Nanobody mutations against a DUF3887 domain-containing protein

The target is a DUF3887 domain-containing protein from Lachnospiraceae: MKKKMIRMMTGMCILAGLLFGCAGSQRLSDNFDEAEVKEAAKNIIVTLNSGEVEALVDEQWNAVMKGAVDSEMLEDQILPIVEELGEFEGFDKEAVTGSKDPDTEQEFAVAVIKAKYEKRKAQFTISFDEDMKVAGFFIK

The starting nanobody, numbered sequentially along its chain: EVQLVESGGGLVQPGRSLTLSCAASGFTISSYVMGWYRQAPGKQRELVAAISNVVTYYADSVKGRFTISRDNAKNSIYLQMNSLRPEDTALYYCAARKLSNPTPYWGQGTQVTVSS

The two are predicted to dock like this:
């Protein structure tokens, strides 16, 4: 009885892990170019490192992000965190996955970029909509 | 469990006003970006207005006519819609999200119809 369950779990793991061992259903949509998404995410981080927060809001935020965060909030809340990291030393790891809203069927690209700074590494999670505008942002 | 319940939709004549309400349960709205979206037939869902602890945002098409507000004590948000136009006809959704996740929690929607 339990033998079939164990073999089914093994088969699901093989299917899910054949290429990368991830969730399997969160592949990047064909509407996105993985290399373009990686470069866009790195450009966001570089712009943030420079302190050009009005440029992020004006040029890179989509409407939803503009409704959540303005340049003053970035300057007061986010820039101090980035400044405490010290000098930027380069990018370490870069990964892109897909995401989809089941209610609207809107698709997103999700970039996870690990960046080295003088005092520690930081991980940025940056989501893009189909117009390649930032739809989500997180730093830890 | 997370729920968003919209109310206040209806049929109104052009130039009139309507107030939408959204009551949230299962979470505290103060830690979320709350918003009103709308969807007309055959169109994509679009942001109308959003409110956080520090920012209020309006789509250009509604600036000066619509006002979003929130009441943390009632765990609710509102949309005051003035000078309504036929182009405002849509299903209006309440939404709650965090910055890290572009996909919000959605309400069921409330219909607003602006017609002579």
């Amino acid at each position: 009885m339990k033998k079939k369950m164990i073999r089914m779990m093994t088969g699901m793991c093989i299917l899910a892990g054949l290429l990368f061992g991830c969730a399997g259903s969160q592949r990047l949509s064909d509407n996105f170019d993985e290399a373009e998404v990686k470069e866009a995410a790195k450009n966001i981080i570089v712009t943030l490192n420079s302190g050009e927060v009005e440029a992020l809001v004006d040029e890179q935020w989509n409407a939803v992000m503009k409704g959540a965060v303005d340049s003053e909030m970035l300057e007061d809340q986010i820039l101090p965190i980035v400044e405490e990291l010290g000098e930027f030393e380069g990018f370490d790891k870069e990964a892109v996955t897909g995401s989809k809203d089941p209610d609207t069927e809107q698709e997103f690209a999700v970039a996870v970029i690990k960046a080295k700074y003088e005092k520690r590494k930081a991980q940025f999670t940056i989501s893009f909509d189909e117009d390649m505008k930032v739809a989500g942002f997180f730093i830890k | 469990e997370v729920q968003l319940v919209e109310s206040g939709g209806g049929l109104v004549q052009p130039g009139r006003s309507l107030t939408l309400s959204c009551a949230a349960s299962g979470f505290t709205i103060s830690s979320y970006v709350m918003g009103w979206y709308r969807q007309a037939p055959g169109k994509q869902r679009e942001l109308v207005a959003a409110i956080s602890n520090v920012v209020t945002y309006y789509a250009d098409s509604v600036k000066g006519r619509f006002t979003i507000s929130r009441d943390n004590a009632k765990n609710s948000i509102y949309l005051q819609m003035n000078s309504l136009r036929p182009e405002d006809t849509a299903l209006y959704y309440c939404a709650a999200r965090k910055l890290s996740n572009p996909t919000p929690y959605w309400g069921q929607g409330t219909q607003v119809t602006v017609s002579s």

All structures and binding effects here are computed, not measured.

1. Is Thr103Lys, in the binder's CDR3, predicted to help binding, hinder it, or do neither? Prediction: A large hindrance. Threonine rests against Asp101 in a target loop, whereas the lysine variant cannot be placed reliably on the target. Opposite charges might seem a good match, but lysine may be too long for this spot.

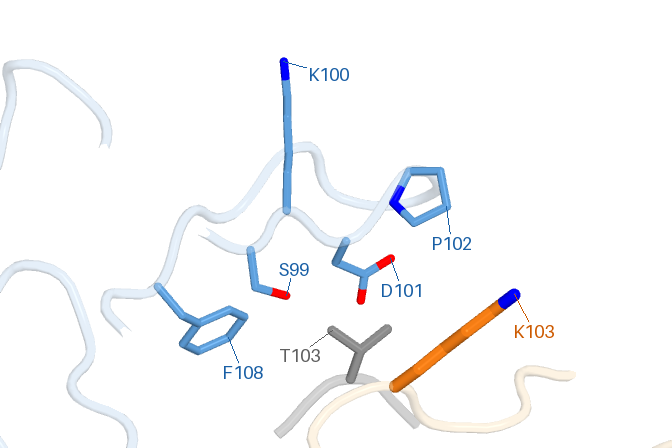
Thr103Lys overlaid on the earlier pose near target Asp101 and Phe108, with the old side chain gray, the new one orange and target residues blue. Dashes in these pictures mark polar contacts in a single prediction; the text counts only contacts that most of the models share.

2. Is the CDR3 variant Arg97Val expected to bind more poorly than the working design, still the starting sequence? Prediction: Yes, far more poorly. Arginine lies against the target's helical Val64 and hydrogen-bonds to the backbone of Ala135. With valine, no dependable binding arrangement emerges, perhaps because a short, branched side chain cannot reach that surface.

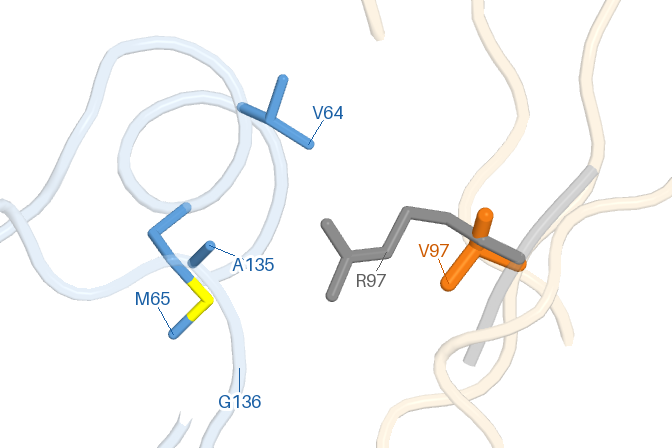
Arg97Val overlaid on the earlier pose, with target Val64 and Ala135.

3. True or false: Thr103Glu in CDR3 weakens predicted binding. Prediction: True, it becomes much weaker. Threonine's contact with target Asp101 gives way to an uncertain complex. Glutamate is longer and would bring a negative charge near that aspartate, so crowding and repulsion are both plausible.

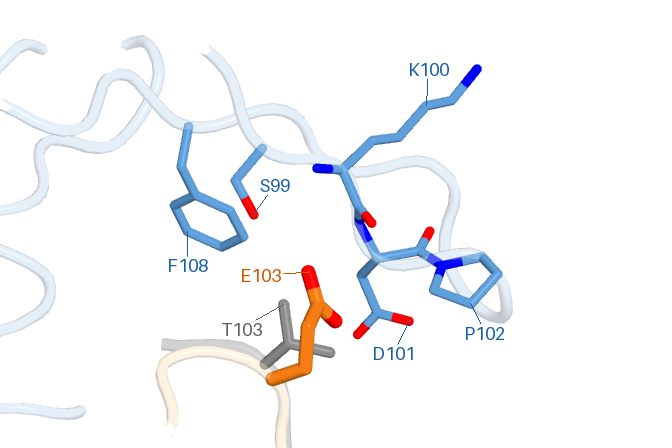
Thr103Glu overlaid on the earlier pose, with target Lys100, Asp101 and Phe108.

4. What is your verdict on Pro102Phe in CDR3: a help, a hindrance, or neither for modelled binding? Prediction: A major hindrance. Proline nestles against Phe108, Ser127 and Ala135 on the target's strands, and the variant finds no convincing fit. Phenylalanine is hydrophobic, but probably too bulky, and it lacks the ring closure that restrains proline's backbone.

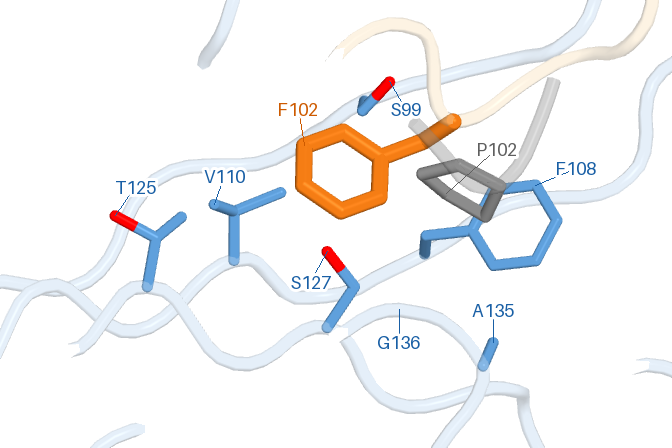
Pro102Phe overlaid on the earlier pose, with target Phe108, Val110, Ser127 and Ala135.

5. Should we expect Pro102Glu to give a poorer binder than the working design? Prediction: Yes, a far poorer one. Without proline against target Phe108, Ser127 and Ala135, the binder's placement is again uncertain. Since aromatic and charged replacements both fare badly, proline's compact, rigid shape seems to matter.

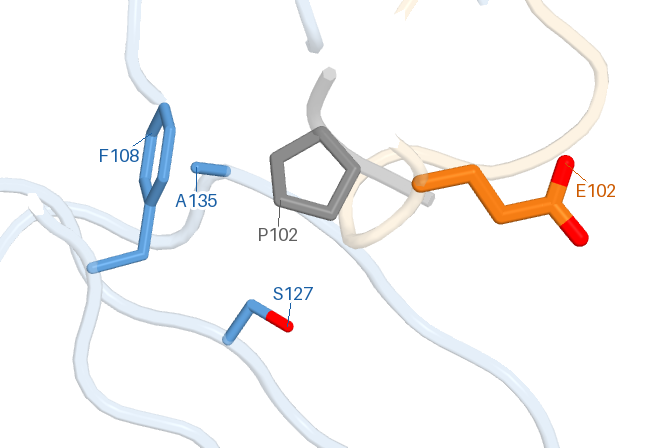
Pro102Glu overlaid on the earlier pose, with target Phe108, Ser127 and Ala135.

6. True or false: Ser100Glu in CDR3 makes computed binding weaker. Prediction: False, it becomes stronger. Serine and glutamate both touch Phe138 on a target strand, so the contacts do not explain the gain, though the longer side chain may cover the ring better. Glu100 joins the working design.

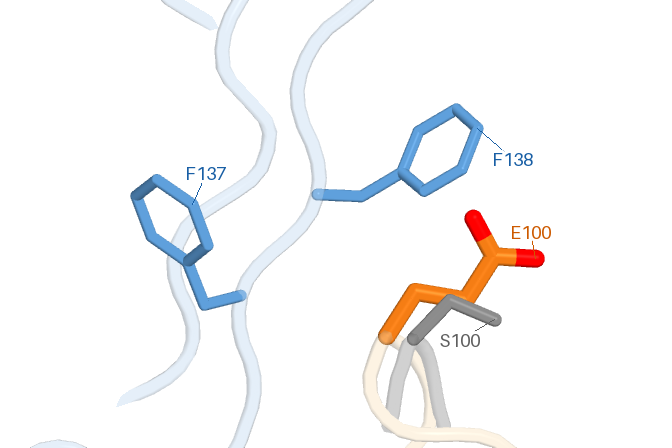
Ser100Glu beside target Phe137 and Phe138.

7. Would you call Arg97His in CDR3 a help, a hindrance, or neither for predicted binding? Prediction: A help. Histidine keeps arginine's contact with target Val64 but drops the hydrogen bond to Ala135. Elsewhere, binder Leu47 reaches target Ala63, and binder Ser52 gains packing against target Ala68 and a hydrogen bond to its backbone. Binder Leu99 and Pro102 leave target Val69 and Ala135, respectively. The compact ring may let the nanobody settle better against the helix. His97 is carried forward.

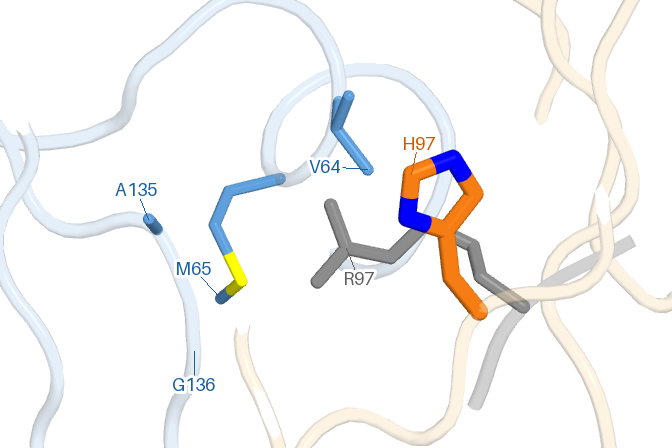
Arg97His with target Val64, Met65 and Ala135.

8. Is the His97Trp variant modelled as a poorer binder than the working design? Prediction: Yes, much poorer. Tryptophan still meets target Val64, and binder Leu99 and Pro102 regain target Val69 and Ala135. However, the binder's framework Leu47 loses target Ala63 and Val64, and its Ser52 loses the hydrogen bond to Ala68. The larger ring may prop the binder away from the helix.

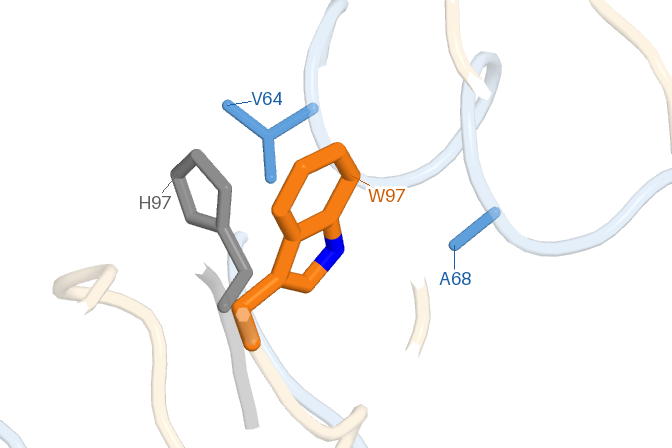
His97Trp with target Val64 and Ala68.

9. True or false: Ser52Asp in CDR2 is expected to weaken binding. Prediction: True, and greatly. Serine touches target Ala68 and hydrogen-bonds to the backbone of Gly67 and Ala68, while the variant yields no trustworthy complex. Charged aspartate cannot donate a hydrogen bond as a hydroxyl can, which may make it a poor partner for backbone oxygens.

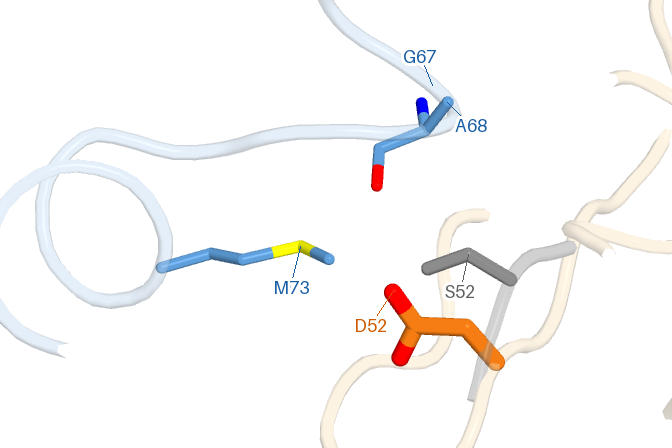
Ser52Asp with target Gly67, Ala68 and Met73.

10. Does Leu99His in CDR3 help computed binding, hinder it, or do neither? Prediction: It hinders it. Leucine sits against target Met65 and Ala68 and makes a backbone-to-backbone hydrogen bond with Phe137. Histidine keeps that bond and bonds further to the Phe137 backbone, but trades Met65 and Ala68 for Val69. The binder shifts, losing its Leu47 contacts with the helix and its Ser52 bond to target Ala68. Extra hydrogen bonding apparently cannot replace leucine's nonpolar fit.

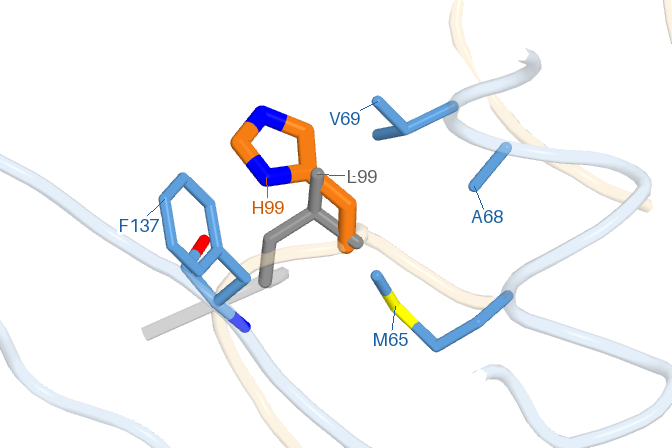
Leu99His among target Met65, Ala68, Val69 and Phe137.

11. Is the CDR2 variant Tyr57Asp predicted to bind less well than the working design? Prediction: Yes, far less well. Tyrosine lies across Ala63 and Lys66 of the target helix, whereas aspartate meets only Gly67. Binder Leu47 also loses target Val64, and binder Ser52 and Leu99 stop packing against Ala68. The broad ring seems more useful than a negative charge near the lysine.

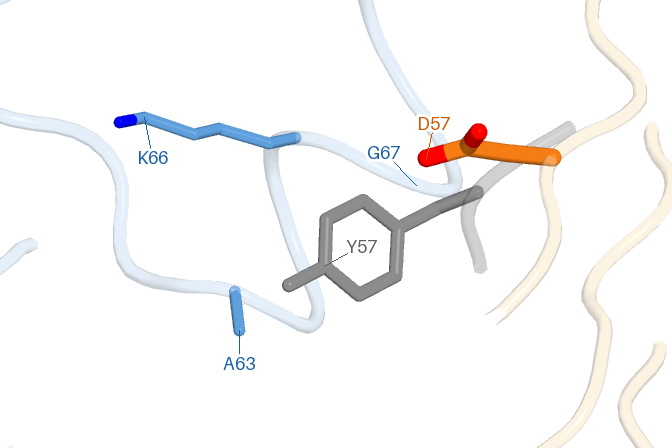
Tyr57Asp with target Ala63, Lys66 and Gly67.

12. True or false: Ser52Glu in CDR2 lowers modelled affinity. Prediction: True, binding becomes weaker. Glutamate preserves the backbone bond with target Gly67 and the packing against Ala68, but lacks serine's hydrogen bond to the Ala68 backbone. The penalty is milder than with aspartate, possibly because a longer side chain can turn its charge away.

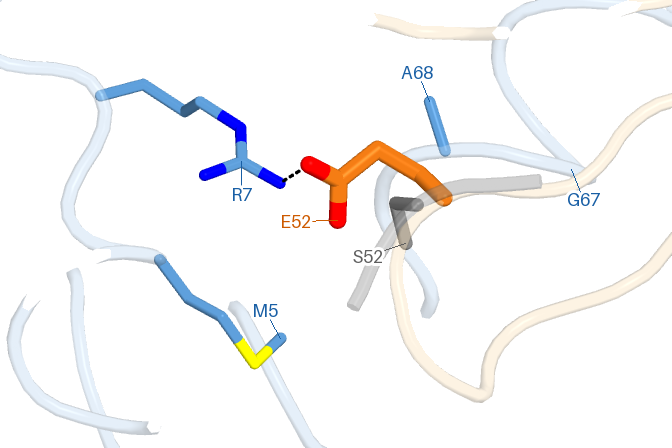
Ser52Glu with target Met5, Arg7, Gly67 and Ala68.

13. How would you judge Thr103Tyr in CDR3: a help, a hindrance, or neither for expected binding? Prediction: A hindrance. Tyrosine retains threonine's contact with target Asp101 and also touches the target's Lys100, Pro102 and Phe108. Meanwhile, binder Ser52 and Tyr57 lose their packing against target Ala68 and Lys66, respectively. Together with lysine and glutamate, this suggests that large residues here disturb the overall fit.

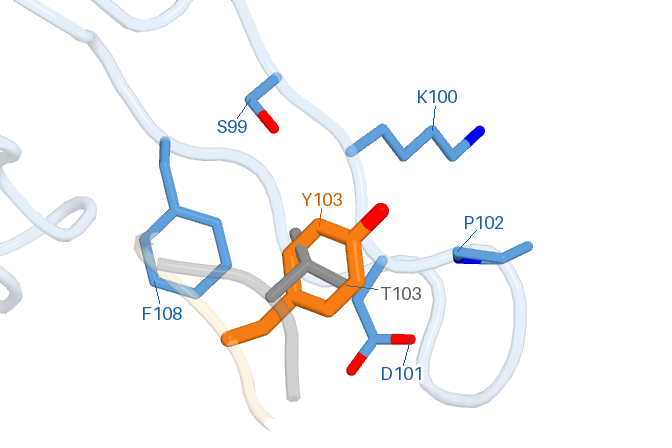
Thr103Tyr with target Lys100, Asp101, Pro102 and Phe108.

14. Does Tyr57Ile in CDR2 give a poorer predicted binder than the working design? Prediction: Yes, by a wide margin. Where tyrosine covers target Ala63 and Lys66, isoleucine only grazes Ala63 and Gly67. Binder Leu47 parts from the helix, and binder Ser52 loses its bond to target Ala68. Hydrophobicity alone appears insufficient without the ring's reach.

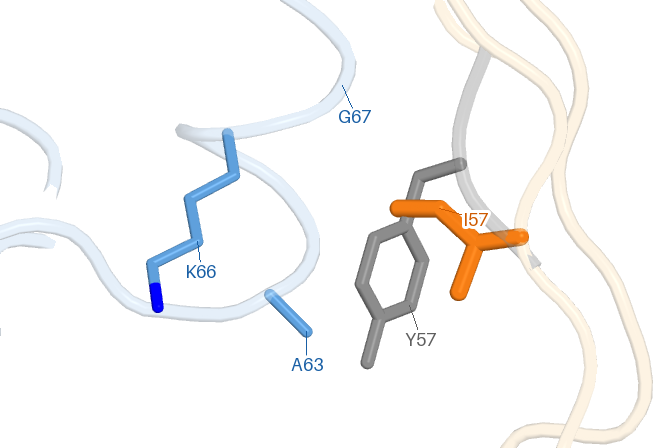
Tyr57Ile with target Ala63, Lys66 and Gly67.

15. True or false: Ile51Thr in CDR2 is computed to weaken binding. Prediction: False, it becomes stronger. Either residue merely brushes target Gly67, so the contacts offer no explanation. An indirect effect on the loop carrying binder Ser52 is possible. Thr51 enters the working design.

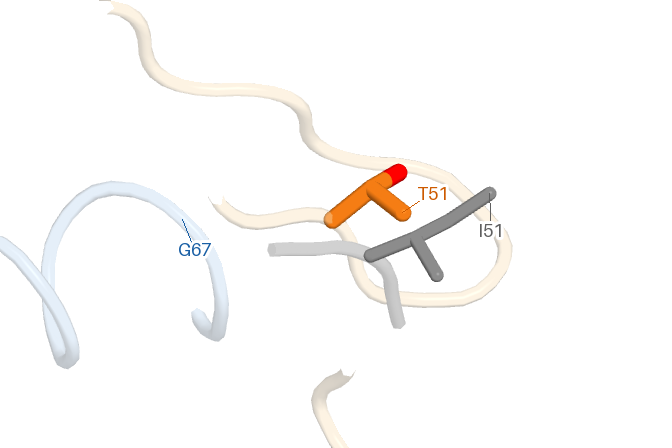
Ile51Thr near target Gly67.

16. Is Leu99Asp in CDR3 a help, a hindrance, or neither for predicted binding? Prediction: A severe hindrance. Leucine's packing against target Met65 and Ala68 disappears, as does its backbone bond with Phe137. The binder shifts, leaving aspartate against target Phe138. As with histidine, a polar group seems ill suited to this nonpolar patch, and burying a charge is probably costlier still.

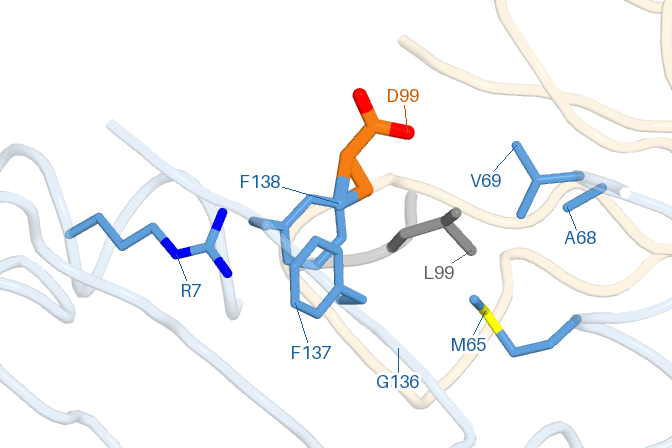
Leu99Asp with target Met65, Ala68, Phe137 and Phe138.

The best design overall combines Ile51Thr, Arg97His and Ser100Glu, and is predicted to bind far better than the start, with a confidently modelled interface: EVQLVESGGGLVQPGRSLTLSCAASGFTISSYVMGWYRQAPGKQRELVAATSNVVTYYADSVKGRFTISRDNAKNSIYLQMNSLRPEDTALYYCAAHKLENPTPYWGQGTQVTVSS

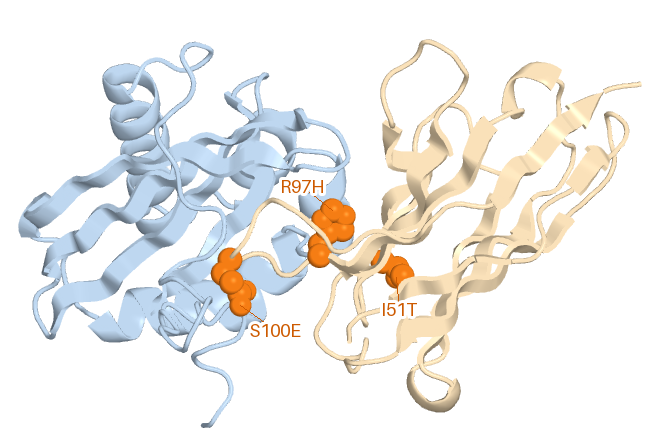
The final complex, with the target pale blue, the binder pale orange and the side chains from Ile51Thr, Arg97His and Ser100Glu as orange spheres.

The predictions favor a binder that holds the target's Ala63 to Ala68 helix while reaching the neighboring strands. Along the helix, they favor a small hydrogen-bond donor at binder Ser52, a broad aromatic ring at Tyr57 and a medium-sized ring at His97, supported by the nonpolar framework residue Leu47. Threonine is preferred to isoleucine at position 51, for unclear reasons.

In CDR3, hydrophobic Leu99 links the helix to the backbone of target Phe137, and glutamate is preferred to serine at position 100, beside target Phe138. Compact binder residues Pro102 and Thr103 suit the surface around target Phe108. Framework Trp106, which is never varied, hydrogen-bonds to target Asp101.

The predictions argue against acidic residues at binder positions 52, 57, 99, 102 and 103, bulky replacements at 97, 102 and 103, histidine at 99, and branched aliphatic residues at 57 and 97. New local contacts appear to be a poor trade when they loosen the binder's hold on the helix.